The target is an N-acetyltransferase from Deinococcus: MIDLSMFDAFPILQTERLVLRDIRETDISDVFQLFSNPEVTRFHGTSTFMEEKQAAEFVNFVQSRYREKTGIRWAITLRDTGAFIGTVGMNSIIQHRTVIGYDLSEAHWGRGYMPEAVQAMLEYAFSVGLYRVQAMVIPGNQASVRVLEKLGFREEGLLRSWYHWEGRYWDMLSFSLLKPEFRPESRRFSGVQH

The starting binder is a nanobody, numbered sequentially along its chain: QVQLQESGGGLVQAGGSLRLSCAASGSDISIYSMGWYRQAPGKQRELVAHSSTDGSTDYADSVKGRFTISRDNAKNTVYLQMNSLKPEDTAVYYCNAINRFTRDLIGRYWGQGTQVTVSS

In silico complex, binder last:
Amino acid sequence: MIDLSMFDAFPILQTERLVLRDIRETDISDVFQLFSNPEVTRFHGTSTFMEEKQAAEFVNFVQSRYREKTGIRWAITLRDTGAFIGTVGMNSIIQHRTVIGYDLSEAHWGRGYMPEAVQAMLEYAFSVGLYRVQAMVIPGNQASVRVLEKLGFREEGLLRSWYHWEGRYWDMLSFSLLKPEFRPESRRFSGVQH
Amino acid sequence: QVQLQESGGGLVQAGGSLRLSCAASGSDISIYSMGWYRQAPGKQRELVAHSSTDGSTDYADSVKGRFTISRDNAKNTVYLQMNSLKPEDTAVYYCNAINRFTRDLIGRYWGQGTQVTVSS
């Protein structure tokens, strides 16, 4: 049912202002800059990167998941300059469903880049046969909630103590979007007759 | 990617001690949360001891006061010191490494395990 050709050749996606491409070893410094900023990592539930080797490990991990066909992560780059500004991806692909995640550099917040990038990824996800897309957000991450609401995601509820790491339990808000609810090109819904 | 190899298991009398080692390669353990798990025949794998990246530790109630997890970053190795061993500690012991790169991207790695058998 799911078209797995995404793992044969990396699907480069384009938007008005962005190119979503594979994450490369040449991105390690930019990945470090992204995840060494505590404002970006505030809602990760993890430690901010302190050393570039953590960014190198991230790049290696993302590349290995793509090789193993278990996940895909795009670098978000500006079309004009090629500058790396964040990441977006599908972290698991199970039958008809996926869980997504995303990050954006602080300097590029408030300009609509994240909704634009996630929209492109959603168009791709549904085109390859996914039916359900889920996102999980730490409570209090209003910026992420606004992105998901803008894209038509529905809040499903609070997942109590969903994650446990380093002596702390973390609640998560669950959001979802189903293929029939998705509106390509912003708010327009084209609906496919069954 | 990090690779983990356990050693130091074996047969020991009740009341005795063993020290398990988990040698890591391919990556630096300083960027990982490290843990020891065990699985007895017919039972589910359970957490025994955990060492966070910030140096904090946590233990299962059944081993608290008897087992100690520690790290040697220079040797890229994690240890489990097991004292006052009991027959119910008999299990395969697994080393585990976790890196939570982001909220949604988590790397989890396991060793192959080492057998610990505690005789009466």

The site combines a helical face of the target (Lys53 to Phe61), strand residues including Arg73, Asn91, Tyr163 and Trp165, and the loop around His44. The nanobody meets it mainly through CDR1 and CDR3. All structures and outcomes here come from computational prediction, with nothing measured. Each variant is made from, and compared with, the best design so far, called the incumbent.

## Positions 98 and 103

Consider two CDR3 edits: glutamate in place of Ile98, which has no steady contact, and valine in place of Arg103, which lies against the target's His44 and Met172 and hydrogen-bonds to the backbones of His44 and Met136. Predicted affinity is raised, and this variant becomes the incumbent.

Glu98 packs against the target's Trp165. Val103 keeps the His44 backbone bond, gives up Met136, and adds Ile138 and a bond to Tyr163. A compact nonpolar side chain may suit these neighbours, but neither edit can be credited alone.

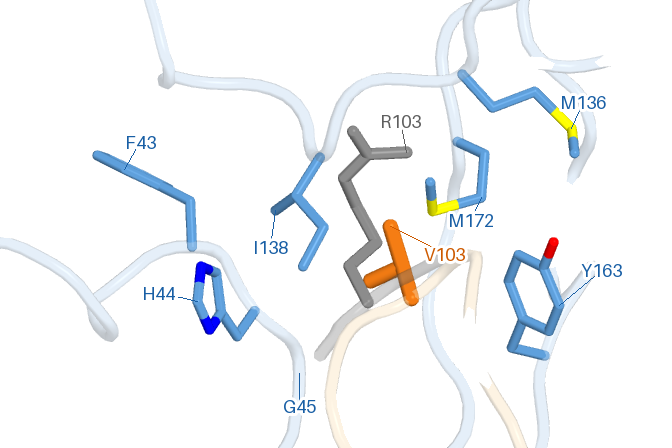
Valine in place of Arg103 near the target's His44, Ile138 and Met172, with the old side chain gray, the new one orange and target residues blue. Only one of the repeated predictions is pictured each time, with dashes for its possible hydrogen bonds; some don't hold up in repeat predictions, and the text doesn't count them.

## Position 109

Leucine goes in place of Tyr109, a CDR3 residue that only grazes the target's Phe61. Next to the incumbent, the variant is predicted to bind far worse. It has no reliable pose. So light a contact does not explain the loss; the tyrosine may instead support the loop's shape.

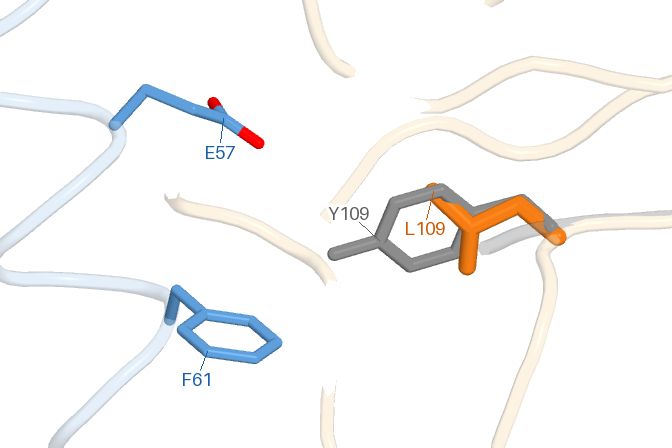
Leucine in place of Tyr109, overlaid on the earlier pose near the target's Glu57 and Phe61.

## Position 104

Glycine goes in place of Asp104, which rests in CDR3 against the target's Asn91 and Val99. The computed verdict is essentially unchanged binding, and the incumbent stays. Gly104 only brushes Asn91, suggesting that the aspartate side chain is dispensable.

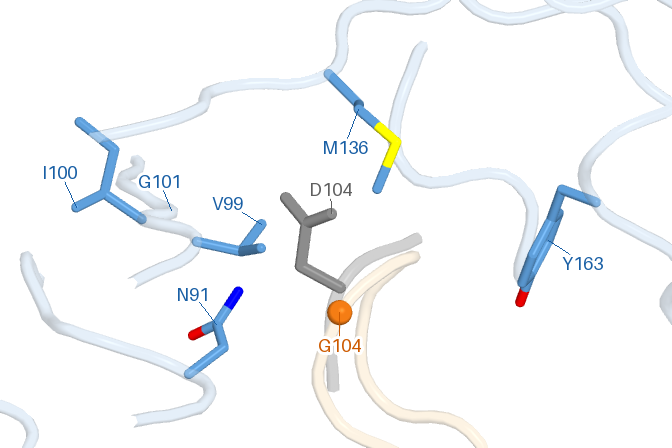
Glycine in place of Asp104 near the target's Asn91 and Val99.

## Position 100

Leucine goes in place of Arg100, a CDR3 residue that lies against the target's Thr46, Tyr163 and Trp165, with a backbone hydrogen bond to Thr46. According to the prediction, the variant binds far worse than the incumbent. No convincing complex forms, perhaps because leucine lacks the reach and the flat, charged tip that suit aromatic rings.

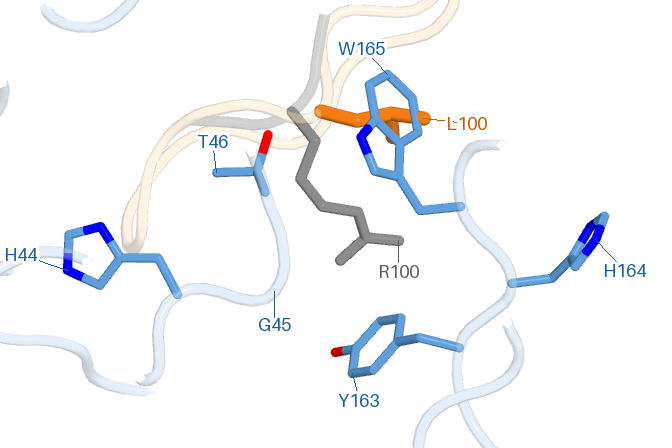
Leucine in place of Arg100, overlaid on the earlier pose near the target's Thr46, Tyr163 and Trp165.

## Position 101

Leucine goes in place of Phe101, which sits in CDR3 among the target's Phe49, Glu57, Phe58 and Phe61. The result is likely a far poorer binder than the incumbent. Its placement is uncertain, and hydrophobicity alone seems insufficient where a ring can meet three other rings.

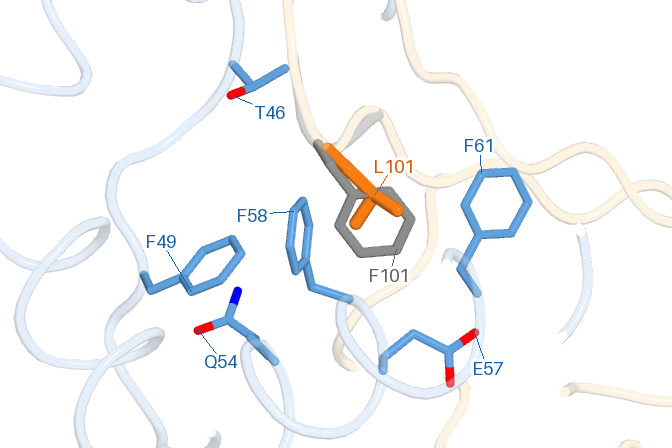
Leucine in place of Phe101 near the target's Phe49, Phe58 and Phe61.

## Positions 53 and 98

Consider asparagine in place of CDR2's Thr53, which hydrogen-bonds to the target's Glu166, together with tyrosine in place of Glu98, which packs against the target's Trp165. Predicted affinity is greatly lowered.

Asn53 makes no lasting contact and Tyr98 barely reaches the target's His164. The binder's Ser33 and Ser52 also let go of Trp165 and Glu166. Release of this edge of the site probably outweighs gains elsewhere, though either edit could be responsible.

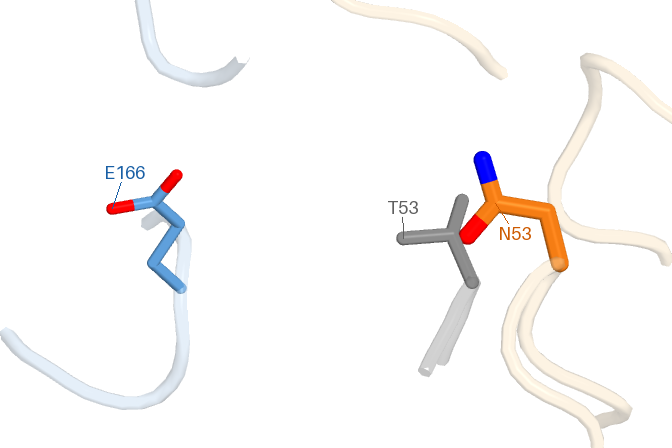
Asparagine in place of Thr53 near the target's Glu166.

## Position 100, threonine

Threonine goes in place of Arg100, the partner of the target's Thr46, Tyr163 and Trp165. Next to the incumbent, this variant is expected to bind much worse. It finds no dependable pose. A short polar side chain thus serves no better than leucine, consistent with a need for arginine's length or charge.

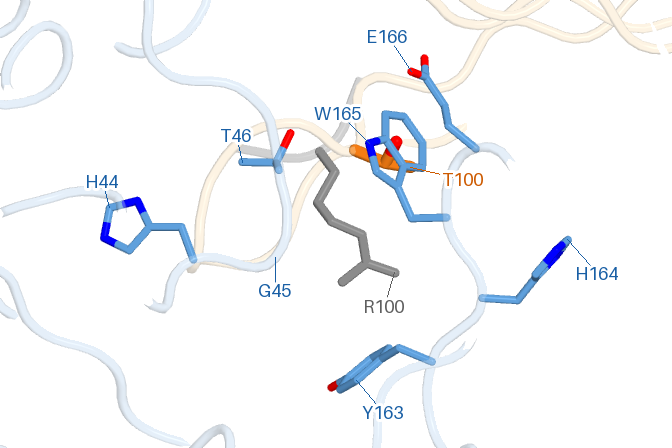
Threonine in place of Arg100, overlaid on the earlier pose near the target's Thr46, Tyr163 and Trp165.

## Position 104, arginine

Arginine goes in place of Asp104, beside the target's Asn91 and Val99. The predicted verdict is sharply reduced binding, with no settled pose. A position that accepts glycine may still lack room for arginine, or disfavor positive charge near the target's Arg73.

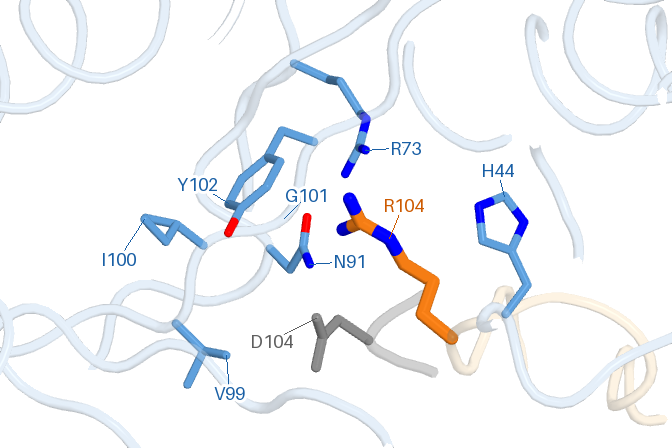
Arginine in place of Asp104, overlaid on the earlier pose near the target's Arg73 and Asn91.

## Position 104, asparagine

Asparagine goes in place of Asp104, presenting an amide where the target's Asn91 and Val99 met a carboxylate. According to the prediction, the variant binds far worse, and it cannot be placed reliably. Size alone cannot explain this, nor can lost charge, since glycine is tolerated. The contacts leave the cause open.

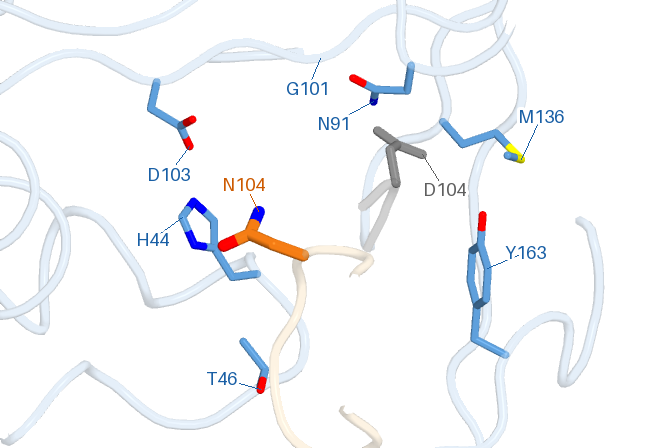
Asparagine in place of Asp104, overlaid on the earlier pose near the target's Asn91 and Gly101.

## Positions 31 and 99

Phenylalanine goes in place of CDR1's Ile31, which packs against the target's Lys53, Gln54 and Glu57, and arginine in place of CDR3's Asn99, which skims Glu57 and Trp165. The result is likely on par with the incumbent and is not kept.

Phe31 meets the target's Glu51 and Gln54, while Arg99 touches Gln54 and forms a salt bridge with Glu57. Gains and losses may cancel, but the edits cannot be separated.

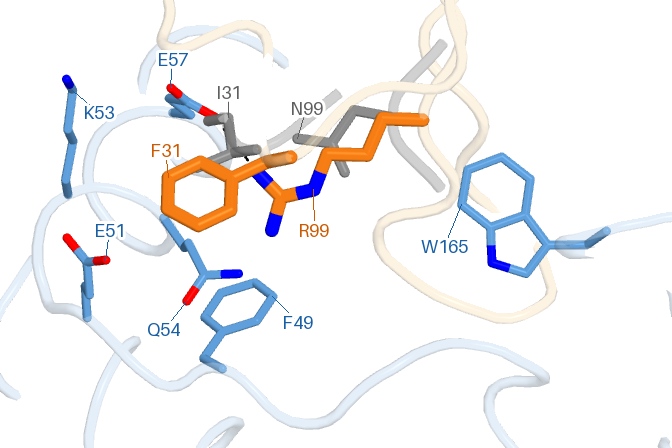
Phenylalanine in place of Ile31 and arginine in place of Asn99 near the target's Glu51, Gln54 and Glu57.

## Position 107

Consider serine in place of Gly107, a CDR3 residue in marginal contact with the target's Phe61. Predicted affinity is neither raised nor lowered, so the incumbent stands. Ser107 does pack against Phe61, but a hydroxyl may gain little beside a nonpolar ring.

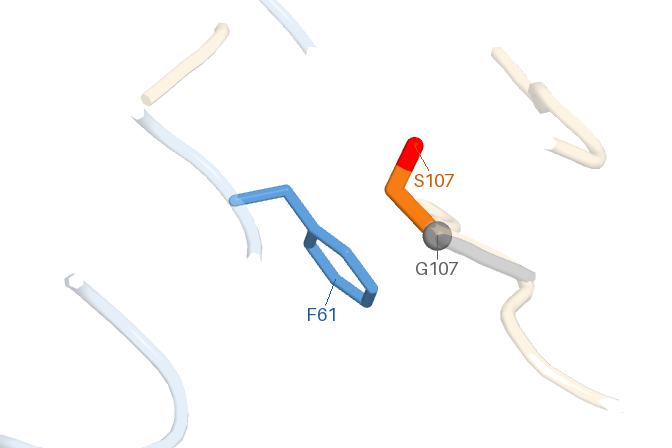
Serine in place of Gly107 near the target's Phe61.

## Position 105

Arginine goes in place of Leu105, which nestles in CDR3 against the target's Phe58, Phe61, Arg73 and Asn91. Next to the incumbent, the variant is predicted to bind far worse. No credible pose emerges, plausibly because the edit puts positive charge among aromatic rings and beside another arginine.

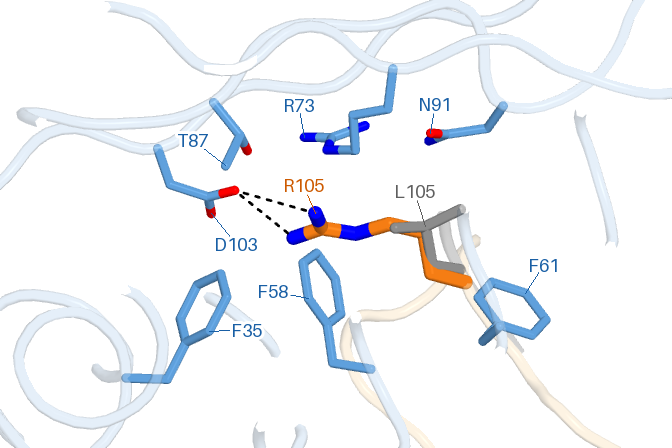
Arginine in place of Leu105 near the target's Phe58, Phe61 and Arg73.

## Position 30

Methionine goes in place of Ser30, which hydrogen-bonds from CDR1 to the target's Lys53. The computed verdict is greatly reduced binding, without a well-defined pose. Methionine lacks the hydroxyl that makes this bond, and its bulk may also crowd the helix.

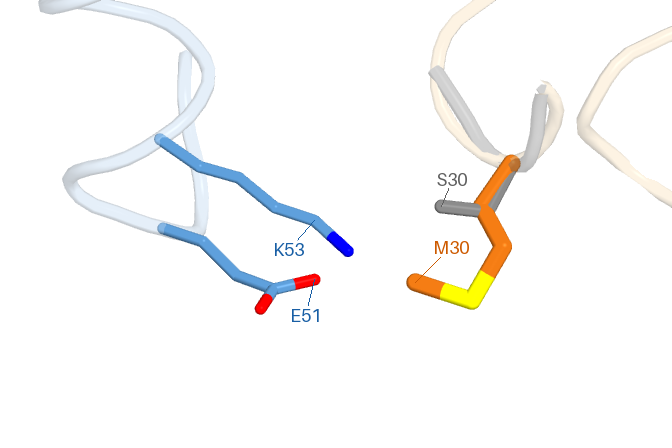
Methionine in place of Ser30, overlaid on the earlier pose near the target's Glu51 and Lys53.

## Position 102

Arginine goes in place of Thr102, a CDR3 residue lying against the target's His44. According to the prediction, the variant binds about as well as the incumbent, which remains.

On the target, Arg102 hydrogen-bonds to His44 and the Tyr102 backbone and forms a salt bridge with Asp103. It also approaches the like-charged Arg73, and the binder's Leu105 loses the target's Phe58. These costs may offset the new bonds.

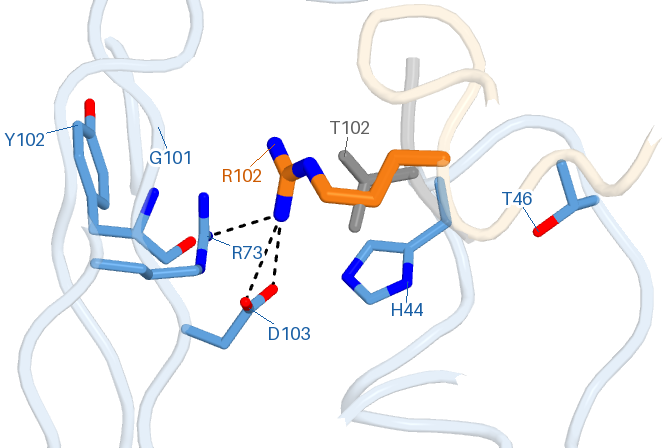
Arginine in place of Thr102 near the target's His44, Arg73 and Asp103.

## Position 107, alanine

Alanine goes in place of Gly107, at the edge of the target's Phe61. This is likely a better binder than the incumbent, and it takes over.

Ala107 packs against Phe61. Elsewhere the binder's Tyr32 settles against Glu57, while hydrogen bonds to the target's Ser64 and Tyr163 lapse. Serine produces the same changes, so contacts alone do not explain the gain; a plain methyl group may better suit the ring.

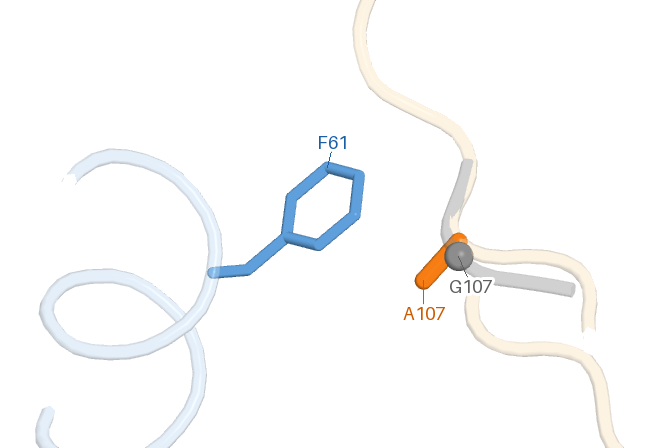
Alanine in place of Gly107 near the target's Phe61.

## Position 31

Consider leucine in place of Ile31, which lies along the target's Lys53, Gln54 and Glu57. Predicted affinity is raised, and the edit is kept. Leu31 retains Lys53 and Glu57 but leaves Gln54. With no contact added, the reason is unclear, though its different branching may fit the helix more comfortably.

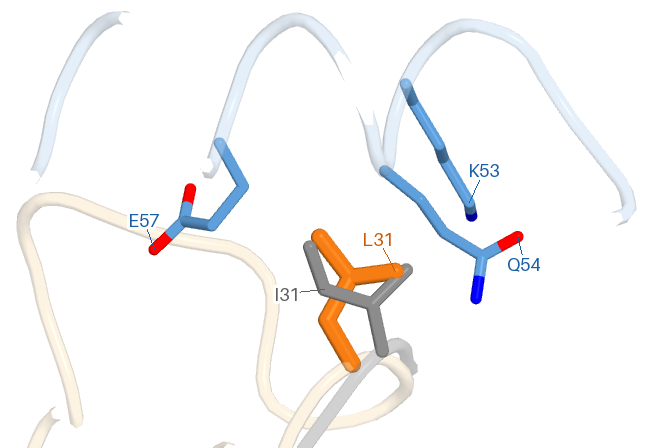
Leucine in place of Ile31 near the target's Lys53, Gln54 and Glu57.

## What the predictions favor

The best design carries Leu31, Glu98, Val103 and Ala107. It is predicted to bind far better than the starting nanobody, with a confidently modelled interface.

Its sequence is: QVQLQESGGGLVQAGGSLRLSCAASGSDISLYSMGWYRQAPGKQRELVAHSSTDGSTDYADSVKGRFTISRDNAKNTVYLQMNSLKPEDTAVYYCNAENRFTVDLIARYWGQGTQVTVSS

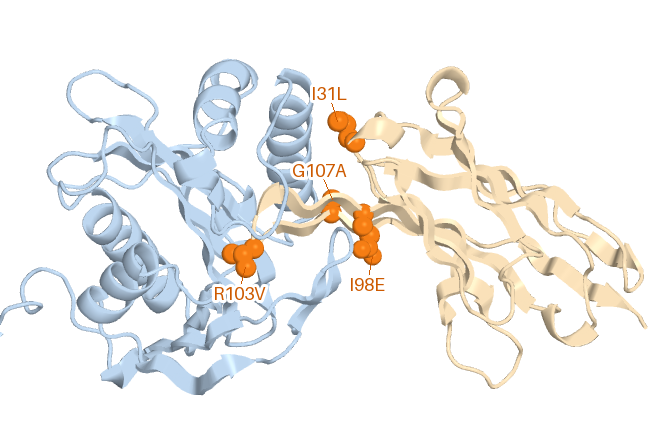
The final complex, with the target pale blue, the binder pale orange and side chains that differ from the start as orange spheres.

The predictions favor a CDR3 that covers the target's Phe58 and Phe61 with nonpolar side chains: an aromatic ring at binder position 101, leucine at 105 and a methyl group at 107. Arg100 is preferred against the target's Tyr163 and Trp165. Glu98 and Val103 are favored as a pair, with position 103 bonding backbone to backbone with the target's His44. In CDR1, a small hydroxyl at 30 and leucine at 31 suit the target's Lys53 and Glu57.

The predictions disfavor shortening Arg100, putting leucine in place of Phe101 or the lightly engaged Tyr109, arginine at 105, methionine at 30, and asparagine at 53 combined with tyrosine at 98. Position 104 accepts aspartate or glycine but neither asparagine nor arginine. The variants that add salt bridges through arginine at 99 or 102 bring no net predicted gain.